# Fitting a minibinder to a surface of arginines and prolines

The site on this Halobacterial output domain-containing protein from Natrialbaceae posed a mixed chemical problem. A proline-rich loop and nonpolar strand residues lay among several arginines, so a binder had to cover greasy surface right beside charges that are costly to strip of water.

Target sequence: MSYPVREARQRIQTAHRPTIAAINDCAIQVAAPWDTARTTNPDAVVGPFRDALEERGLLETLASLLVDVVEALDYECQGSPVPAPPYVIVTSRGPMVRATIDPGRLVIRFDAFEVLRDSDPERSPTYHRCDGVTVDVSLE

Starting minibinder, 71 residues: MSEKEKVIEEIKELKEWLSKSKWSKKLLKIIEKYLNSKNKTLESSKKIVEKIYEELLDEEEIEKEKKKKKN

Structure prediction before any mutation:
């Protein structure tokens, strides 16, 4: 197991728990008009999620979180992270942050939705709101 | 280097990384189509990065399901 991945996850879960909770609140807001915890309409997911995150200043918060985590690992961020690609990216599963550091490409995902696909590649997937936000850290 | 050029460089790095791995040719075609296009803007490059990561996550889920069915 990579020590930077473990340390980054621990930093996020100890120092950034309010950010995790705020992302979950955004996901609840996004799913509220769906009538269930599911939708097959992709226009009801990423756009509204980005809007909800922006409304709460969370994209800026995530750019700052990225810097905090990298510095807590005793590395330097290349460049100055801004609340936009390629540093902060909003996906249908949740926001993610990315930085290049010495050991590789650090990627942190905040997964608030699942995407369920059937065998027909032409059909839209089903988007399902998770019961909470899962933090996934990788170093590539 | 401009902000647009930085984003385009990330797209090229993703292409190189994906071309060395098991990822589908669909994702590589999306990236190559964008890189060969005319009139690239900062906004279009940011949107392409978002699309690349969306497709990457889709392919990760497909691969995860295949491993479950094998076991």
């Amino acid at each position: 197991m990579s020590y930077p991945v473990r340390e980054a996850r621990q930093r996020i879960q100890t120092a950034h728990r309010p950010t995790i909770a705020a992302i979950n609140d955004c996901a609840i807001q996004v799913a509220a008009p769906w009538d269930t915890a599911r939708t097959t309409n992709p226009d009801a997911v990423v756009g509204p999620f980005r809007d909800a995150l922006e409304e709460r200043g969370l994209l800026e918060t995530l750019a700052s979180l990225l810097v905090d985590v990298v510095e807590a690992l005793d590395y330097e961020c290349q460049g100055s992270p801004v609340p936009a690609p390629p540093y902060v990216i909003v996906t249908s599963r949740g926001p993610m942050v990315r930085a290049t550091i010495d050991p590789g490409r650090l990627v942190i995902r905040f997964d608030a939705f699942e995407v369920l696909r059937d065998s027909d590649p032409e059909r839209s997937p089903t988007y399902h709101r998770c019961d909470g936000v899962t933090v996934d850290v990788s170093l590539e | 280097m401009s902000e647009k050029e930085k984003v385009i460089e990330e797209i090229k790095e993703l292409k190189e990384w994906l071309s060395k791995s098991k990822w589908s040719k669909k994702l590589l075609k999306i990236i190559e189509k964008y890189l060969n296009s005319k009139n690239k803007t900062l906004e279009s490059s940011k949107k392409i990065v978002e699309k690349i990561y969306e497709e990457l996550l889709d392919e990760e889920e497909i691969e995860k399901e295949k491993k479950k069915k094998k076991n």

All structures and binding effects here were model predictions, and experiments might show something different.

The starting binder faced the target with helices 1 and 3. Each trial made one or more replacements in the parent sequence, meaning the best design up to that point, and was compared with it.

## Trial 1: Lys6 to Ala

Changing Lys6 to Ala in helix 1 left predicted binding about the same. The lysine had no stable target contact, and alanine only grazed target Pro86. New contacts elsewhere, including a hydrogen bond from binder Tyr53 to target Arg105, brought no net benefit, so the parent sequence stayed.

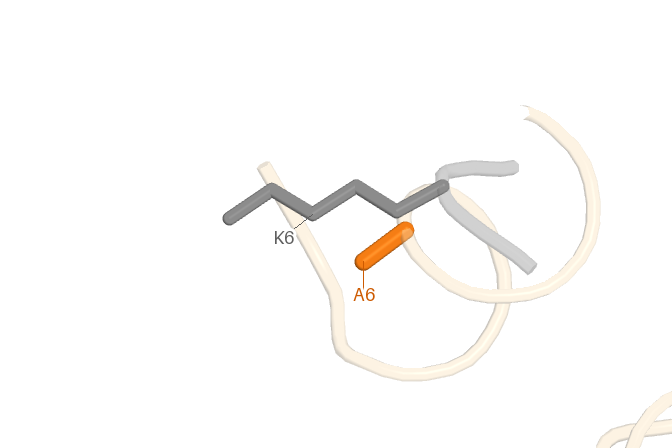
Lys6 to Ala, with the old side chain gray and the new one orange; target residues, blue in close-ups, were too distant to draw here. Each close-up shows one of several predicted models, with close polar atoms joined by dashes; the text counts only contacts that most of the models share.

## Trial 2: Lys46 to Gln, Glu54 to Arg, Asp58 to Leu

Together, Lys46 to Gln, Glu54 to Arg and Asp58 to Leu were expected to reduce affinity greatly, and the variant could not be placed reliably. In helix 3, Glu54 had hydrogen-bonded to target Ser92 and paired with Arg93, while Asp58 had paired with target Arg93 and Arg117. Removing both acids and adding a positive charge probably spoiled that match.

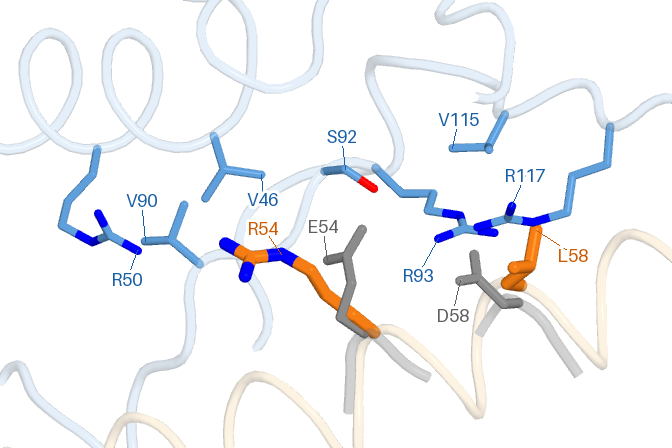
Glu54 to Arg and Asp58 to Leu, overlaid on the earlier pose near target Ser92, Arg93 and Arg117.

## Trial 3: Lys46 to Met, Glu54 to Ala

Lys46 to Met with Glu54 to Ala was predicted to diminish binding sharply, leaving no dependable bound arrangement. Lys46 had rested against target Ala84 and Pro85. Alanine could not reproduce Glu54's bonds to target Ser92 and Arg93, a plausible cause, although neither replacement was tested alone.

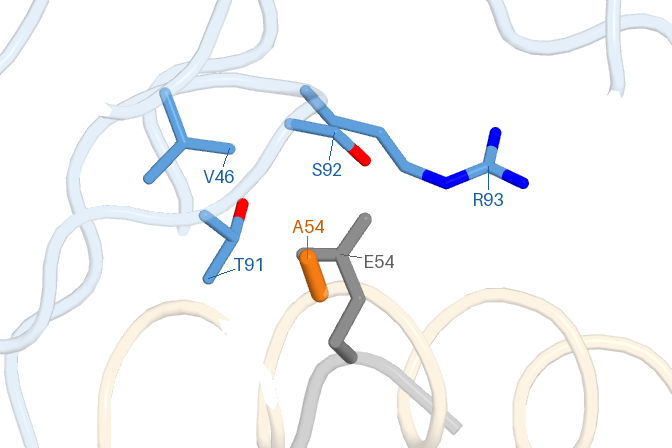
Glu54 to Ala beside target Thr91, Ser92 and Arg93.

## Trial 4: Glu10 to Lys

On its own, Glu10 to Lys was expected to reduce affinity, and the binder's placement became uncertain. This helix 1 glutamate had lain against target Pro86 and formed salt bridges with Arg98 and Arg105. Reversing its charge probably turned attraction into repulsion.

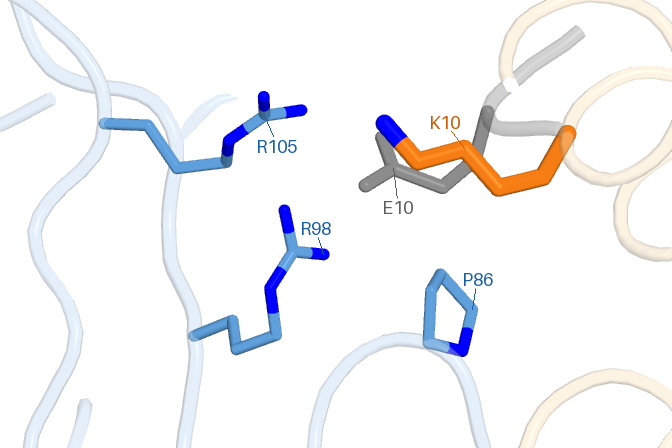
Glu10 to Lys with target Pro86, Arg98 and Arg105.

## Trial 5: Glu3 to Leu, Val7 to Ala

The combination of Glu3 to Leu and Val7 to Ala was predicted to boost binding and became the parent sequence. Near the start of helix 1, Glu3 had only brushed target Val82, whereas leucine settled against Val82 and Tyr87. Binder position 7 remained marginal, skimming target Pro86. Better nonpolar coverage of the loop was a reasonable explanation, but the credit belonged to the pair.

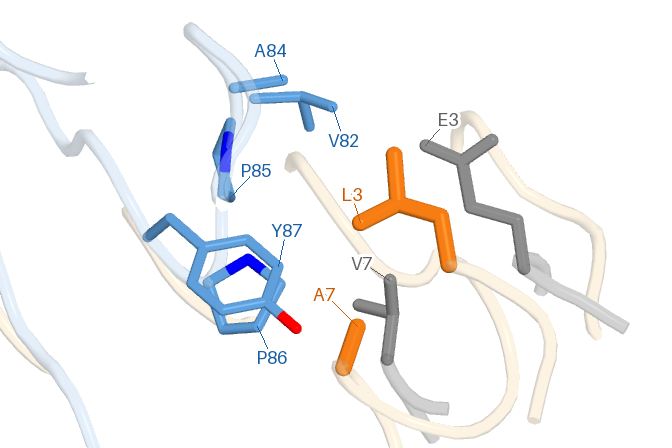
Glu3 to Leu and Val7 to Ala along target Val82, Pro85, Pro86 and Tyr87.

## Trial 6: Lys6 to Glu, Tyr53 to Phe

Expected affinity hardly moved with Lys6 to Glu and Tyr53 to Phe, and neither was kept. Position 6 traded contact with target Pro86 for packing and a hydrogen bond with Tyr87. In helix 3, phenylalanine retained tyrosine's contacts with target Ile89 and Met96 and added Arg98, suggesting that the hydroxyl was dispensable.

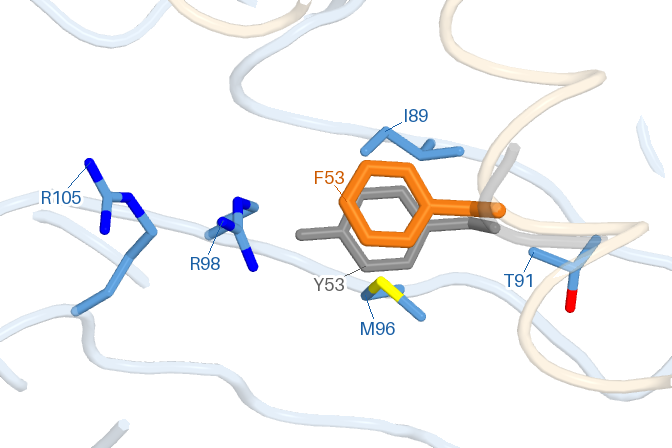
Tyr53 to Phe among target Ile89, Met96 and Arg98.

## Trial 7: Glu60 to Lys, Glu61 to Leu

Changing Glu60 to Lys and Glu61 to Leu in helix 3 was predicted to diminish binding. Position 60 swapped a salt bridge with target Arg109 for one with Glu140, and Leu61 made fuller contact with target Val115. These contacts apparently could not compensate for removing two acids near an arginine-rich surface.

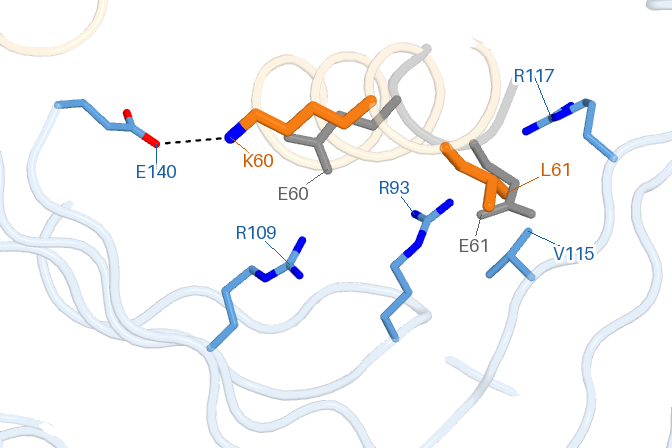
Glu60 to Lys and Glu61 to Leu near target Arg93, Arg109, Val115 and Glu140.

## Trial 8: Glu10 to Leu, Leu14 to Val, Glu54 to Asp

A large reduction in affinity was expected from Glu10 to Leu, Leu14 to Val and Glu54 to Asp, with no trustworthy complex to inspect. Leucine could not maintain Glu10's salt bridges, and the shorter aspartate may have struggled to reach target Ser92 and Arg93. Leu14 had only skimmed target Arg105. Their separate effects remained unknown.

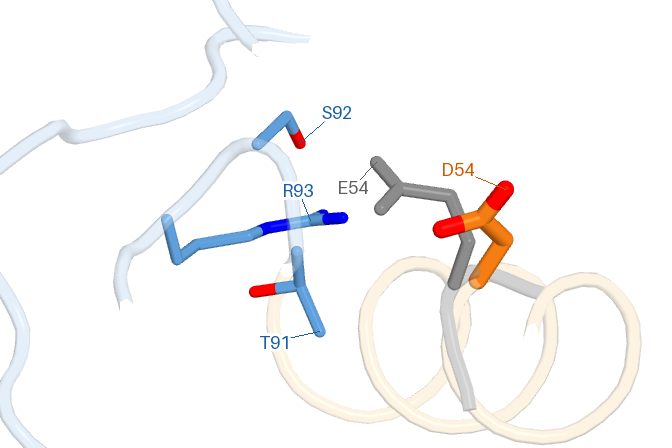
Glu54 to Asp, superimposed on the earlier pose beside target Thr91, Ser92 and Arg93.

## Trial 9: Leu14 to Glu, Leu57 to Tyr

Leu14 to Glu plus Leu57 to Tyr was predicted to diminish binding severely, and no reliable placement emerged. Leu57 in helix 3 had nestled among target Thr91, Arg93 and Arg109. Tyrosine may have been too bulky there, or a charge at position 14 may have disturbed the binder's own helix packing.

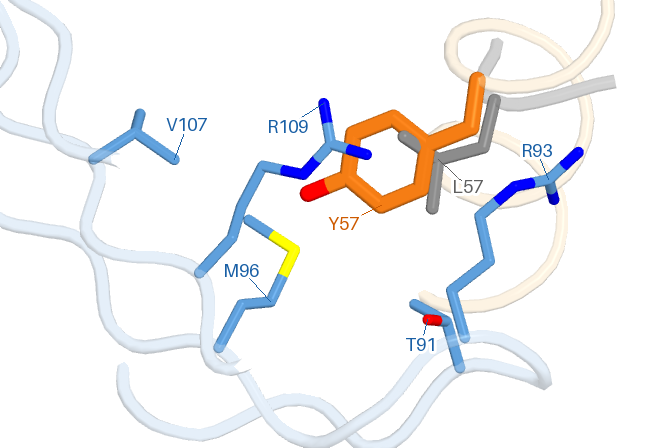
Leu57 to Tyr with target Thr91, Arg93, Met96 and Arg109.

## Trial 10: Glu10 to Trp, Ile62 to Asp

Pairing Glu10 to Trp with Ile62 to Asp was expected to reduce affinity greatly and left the binding mode unresolved. Tryptophan offered no negative charge to target Arg98 and Arg105, while aspartate removed the nonpolar side chain that had leaned on target Arg117. Either loss could have contributed.

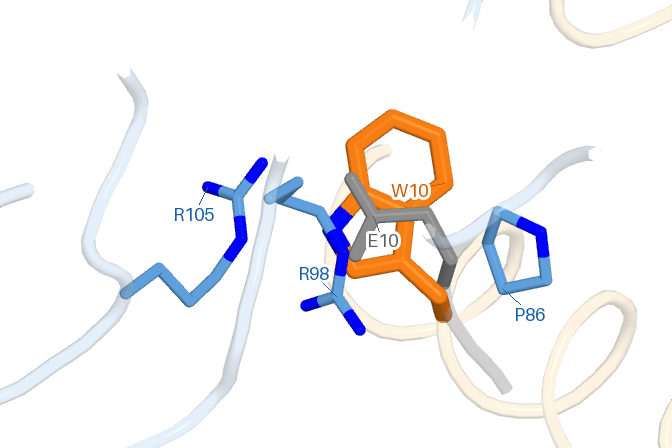
Glu10 to Trp, laid over the earlier pose with target Pro86, Arg98 and Arg105.

## Trial 11: Lys6 to Pro, Leu57 to Glu

Binding was predicted to diminish with Lys6 to Pro and Leu57 to Glu. Glu57 gained salt bridges to target Arg93 and Arg109 but also approached the like charge of target Asp111. Pro6 touched target Pro86 and Tyr87, yet binder Leu3 lost its loop contacts and binder Glu13 lost its bridge to target Arg105. Proline may have distorted helix 1.

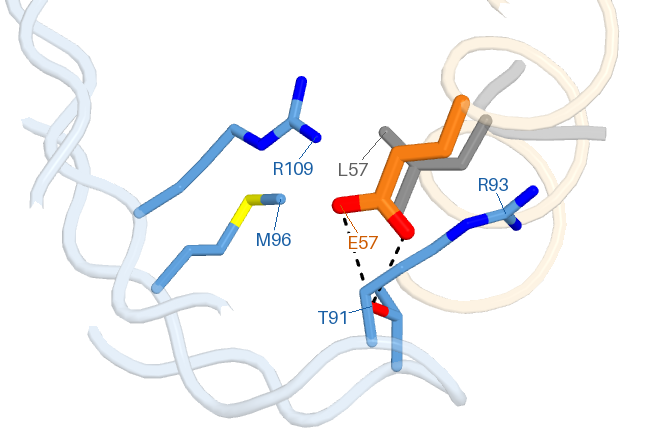
Leu57 to Glu beside target Thr91, Arg93 and Arg109.

## Trial 12: Lys6 to Ala

Lys6 to Ala was expected to enhance affinity this time and was carried forward. Lysine had contacted target Pro86, while alanine fitted against both Pro86 and Tyr87. The same replacement had been neutral in trial 1, so Leu3 and Ala7 had perhaps seated helix 1 where a methyl group could reach the loop.

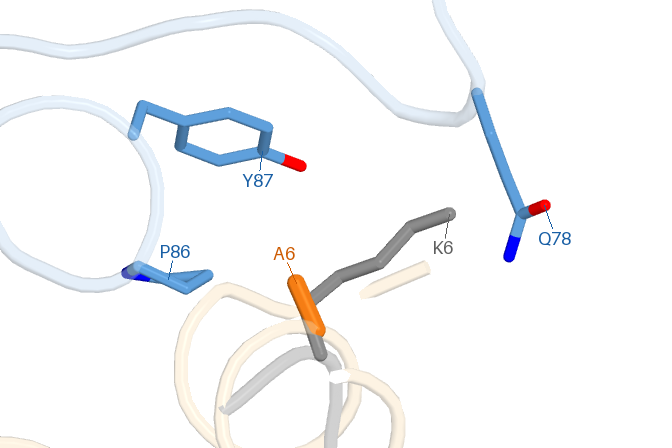
Lys6 to Ala near target Gln78, Pro86 and Tyr87.

## Trial 13: Lys46 to Gln, Glu61 to Asp

Two helix 3 replacements, Lys46 to Gln and Glu61 to Asp, were predicted to boost binding and entered the parent sequence. Glutamine stayed against target Pro85 and added a hydrogen bond to its backbone. Position 61 exchanged contact with target Val115 for a salt bridge with Arg93. Either new polar interaction could have helped, even as binder Asp58 lost its packing against target Arg117.

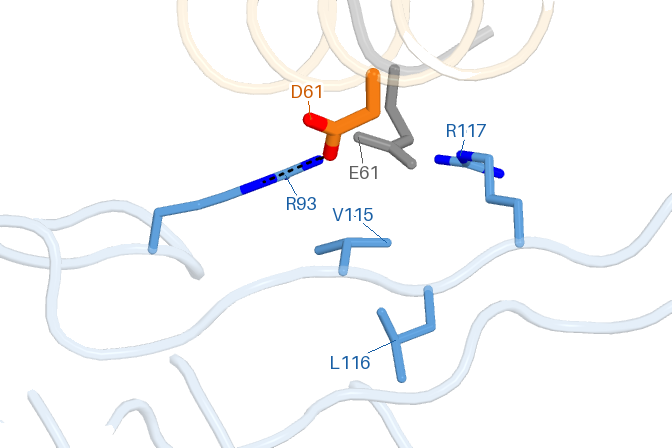
Glu61 to Asp with target Arg93, Val115 and Arg117.

## Trial 14: Trp17 to Tyr, Val49 to Ile, Lys68 to Arg

Trp17 to Tyr, Val49 to Ile and Lys68 to Arg were jointly expected to enhance affinity, and all were kept. The larger Ile49 in helix 3 added target Pro85 to its contacts with Pro86 and Ile89. Tyr17 stayed against target Glu140, and Arg68 scarcely reached target Leu116. Fuller nonpolar packing was a plausible contributor, though no variant isolated it.

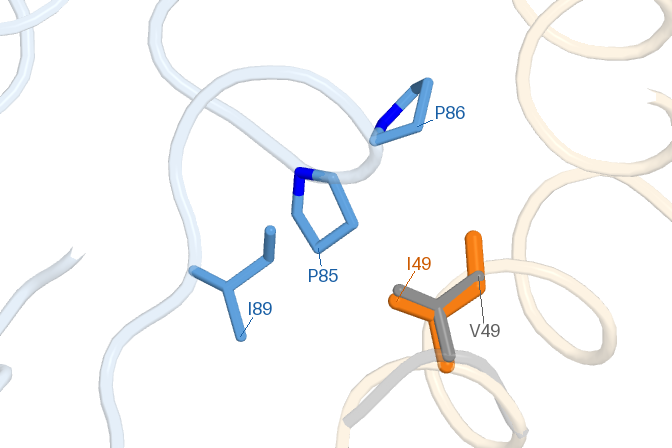
Val49 to Ile beside target Pro85, Pro86 and Ile89.

## Trial 15: Ser21 to Lys, Ser37 to Lys, Tyr53 to Ser

Predicted binding was essentially unchanged by Ser21 to Lys, Ser37 to Lys and Tyr53 to Ser, so the parent sequence stood. Neither loop position, 21 or 37, engaged the target before or after. Ser53 lost tyrosine's hydrogen bond to target Arg105 and most of its contact with Ile89 and Met96. The contacts did not explain why this cost so little.

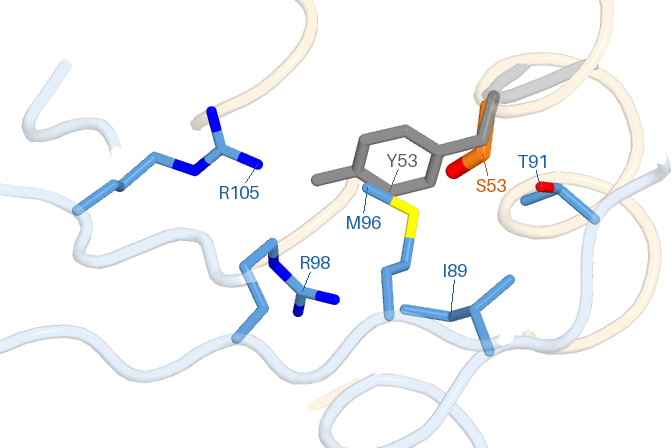
Tyr53 to Ser among target Ile89, Met96 and Arg105.

## Trial 16: Ala7 to Ile, Glu13 to Gln

In helix 1, Ala7 to Ile and Glu13 to Gln were expected to reduce affinity. Ile7 pressed against target Pro85 and Pro86, but binder Ala6, Glu10 and Ile49 each lost some loop contact, hinting at crowding. Gln13 merely rested on target Arg105, whereas glutamate had paired with Arg98 and Arg105 and hydrogen-bonded to Thr100.

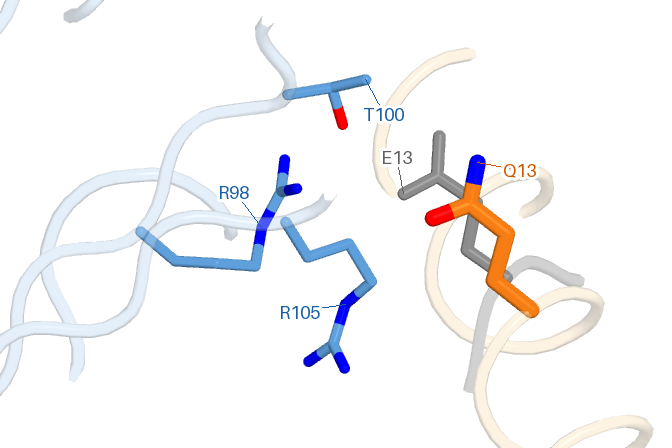
Glu13 to Gln with target Arg98, Thr100 and Arg105.

## Trial 17: Glu13 to Asp, Ile49 to Val, Tyr53 to Asp

The set of Glu13 to Asp, Ile49 to Val and Tyr53 to Asp was predicted to diminish binding. Asp13 kept its charge but lost its salt bridges, suggesting that reach mattered. Val49 held only target Pro85. Asp53 gave up target Ile89 and gained a salt bridge with Arg98, which apparently did not offset the losses.

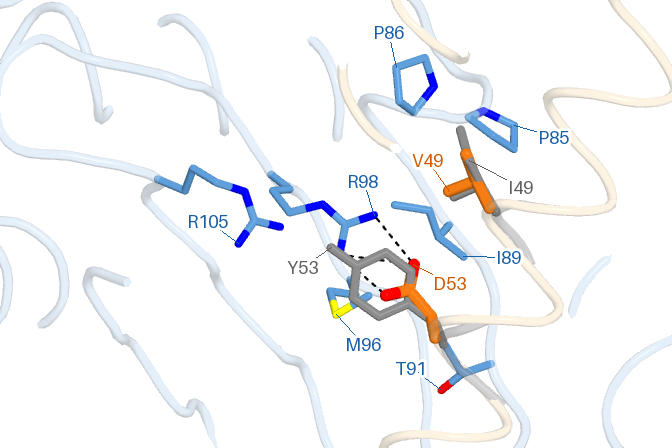
Tyr53 to Asp and Ile49 to Val near target Pro85, Ile89, Met96 and Arg98.

## Trial 18: Lys33 to Asp

Lys33 to Asp was expected to leave affinity about where it was and was not adopted. Neither side chain at this helix 2 position made lasting contact with the target, which probably explained why a charge reversal was tolerated.

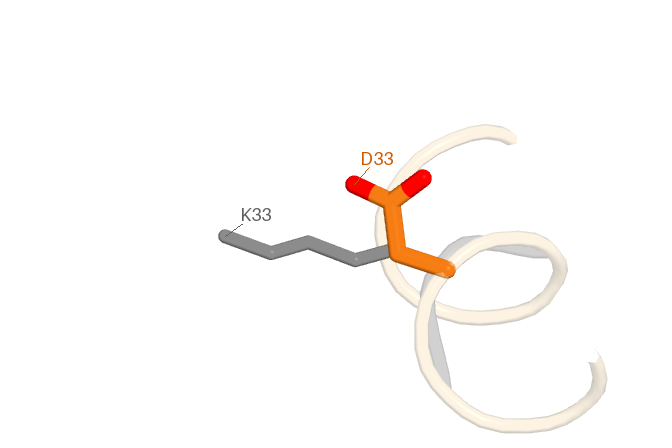
Lys33 to Asp, with no target residue near enough to draw.

## Trial 19: Ala6 to Ile, Leu14 to Ala, Ile62 to Glu

Diminished binding was predicted for Ala6 to Ile, Leu14 to Ala and Ile62 to Glu. Despite its size, Ile6 only grazed target Pro86 and Tyr87, where alanine had sat snugly. Ala14 largely withdrew from target Arg105, and Glu62 lost isoleucine's contacts with target Arg117 and Ser119. Binder Glu13 and Tyr17 also lost contacts, so the cost may have been spread along both helices.

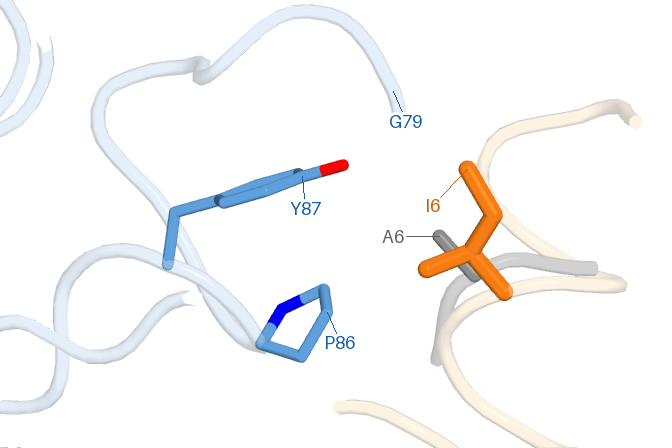
Ala6 to Ile beside target Gly79, Pro86 and Tyr87.

## The final design and what this target wants

The best design came from trial 14 and was predicted to bind far better than the start. It carried Glu3 to Leu, Lys6 to Ala, Val7 to Ala, Trp17 to Tyr, Lys46 to Gln, Val49 to Ile, Glu61 to Asp and Lys68 to Arg, and its interface was modelled with confidence.

Final sequence: MSLKEAAIEEIKELKEYLSKSKWSKKLLKIIEKYLNSKNKTLESSQKIIEKIYEELLDEEDIEKEKKRKKN

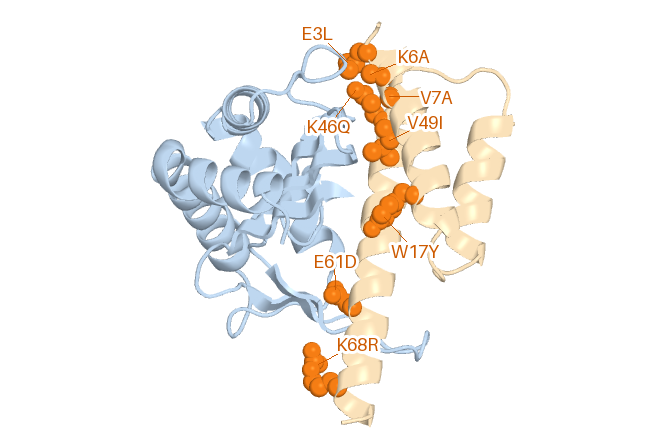
The whole final complex, with the target pale blue, the binder pale orange and side chains that differ from the start as orange spheres.

The predictions favored acids facing the target's arginines. On helix 1, that meant Glu10 and Glu13 reaching target Arg98 and Arg105. On helix 3, it meant Glu54 at target Ser92 and Arg93, Asp58 and Asp61 around Arg93, and Glu60 at target Arg109. Binder Glu50 paired with target Arg50 but was never varied.

Along the target's proline-rich loop, the predictions favored closely fitted nonpolar side chains: leucine at binder position 3, alanines at 6 and 7 and isoleucine at 49, with Gln46 supplying a hydrogen bond to the backbone. Binder Leu14, Leu57 and Ile62 lay against target arginines and seemed best left aliphatic. Position 53 was more forgiving than its contacts implied.

The predictions disfavored removing or reversing the interface acids, shortening Glu13 or Glu54, and putting isoleucine at binder position 6 or 7. Most of these preferences came from grouped replacements. The cleanest evidence was against lysine at position 10 and for alanine at position 6 once Leu3 and Ala7 were in place.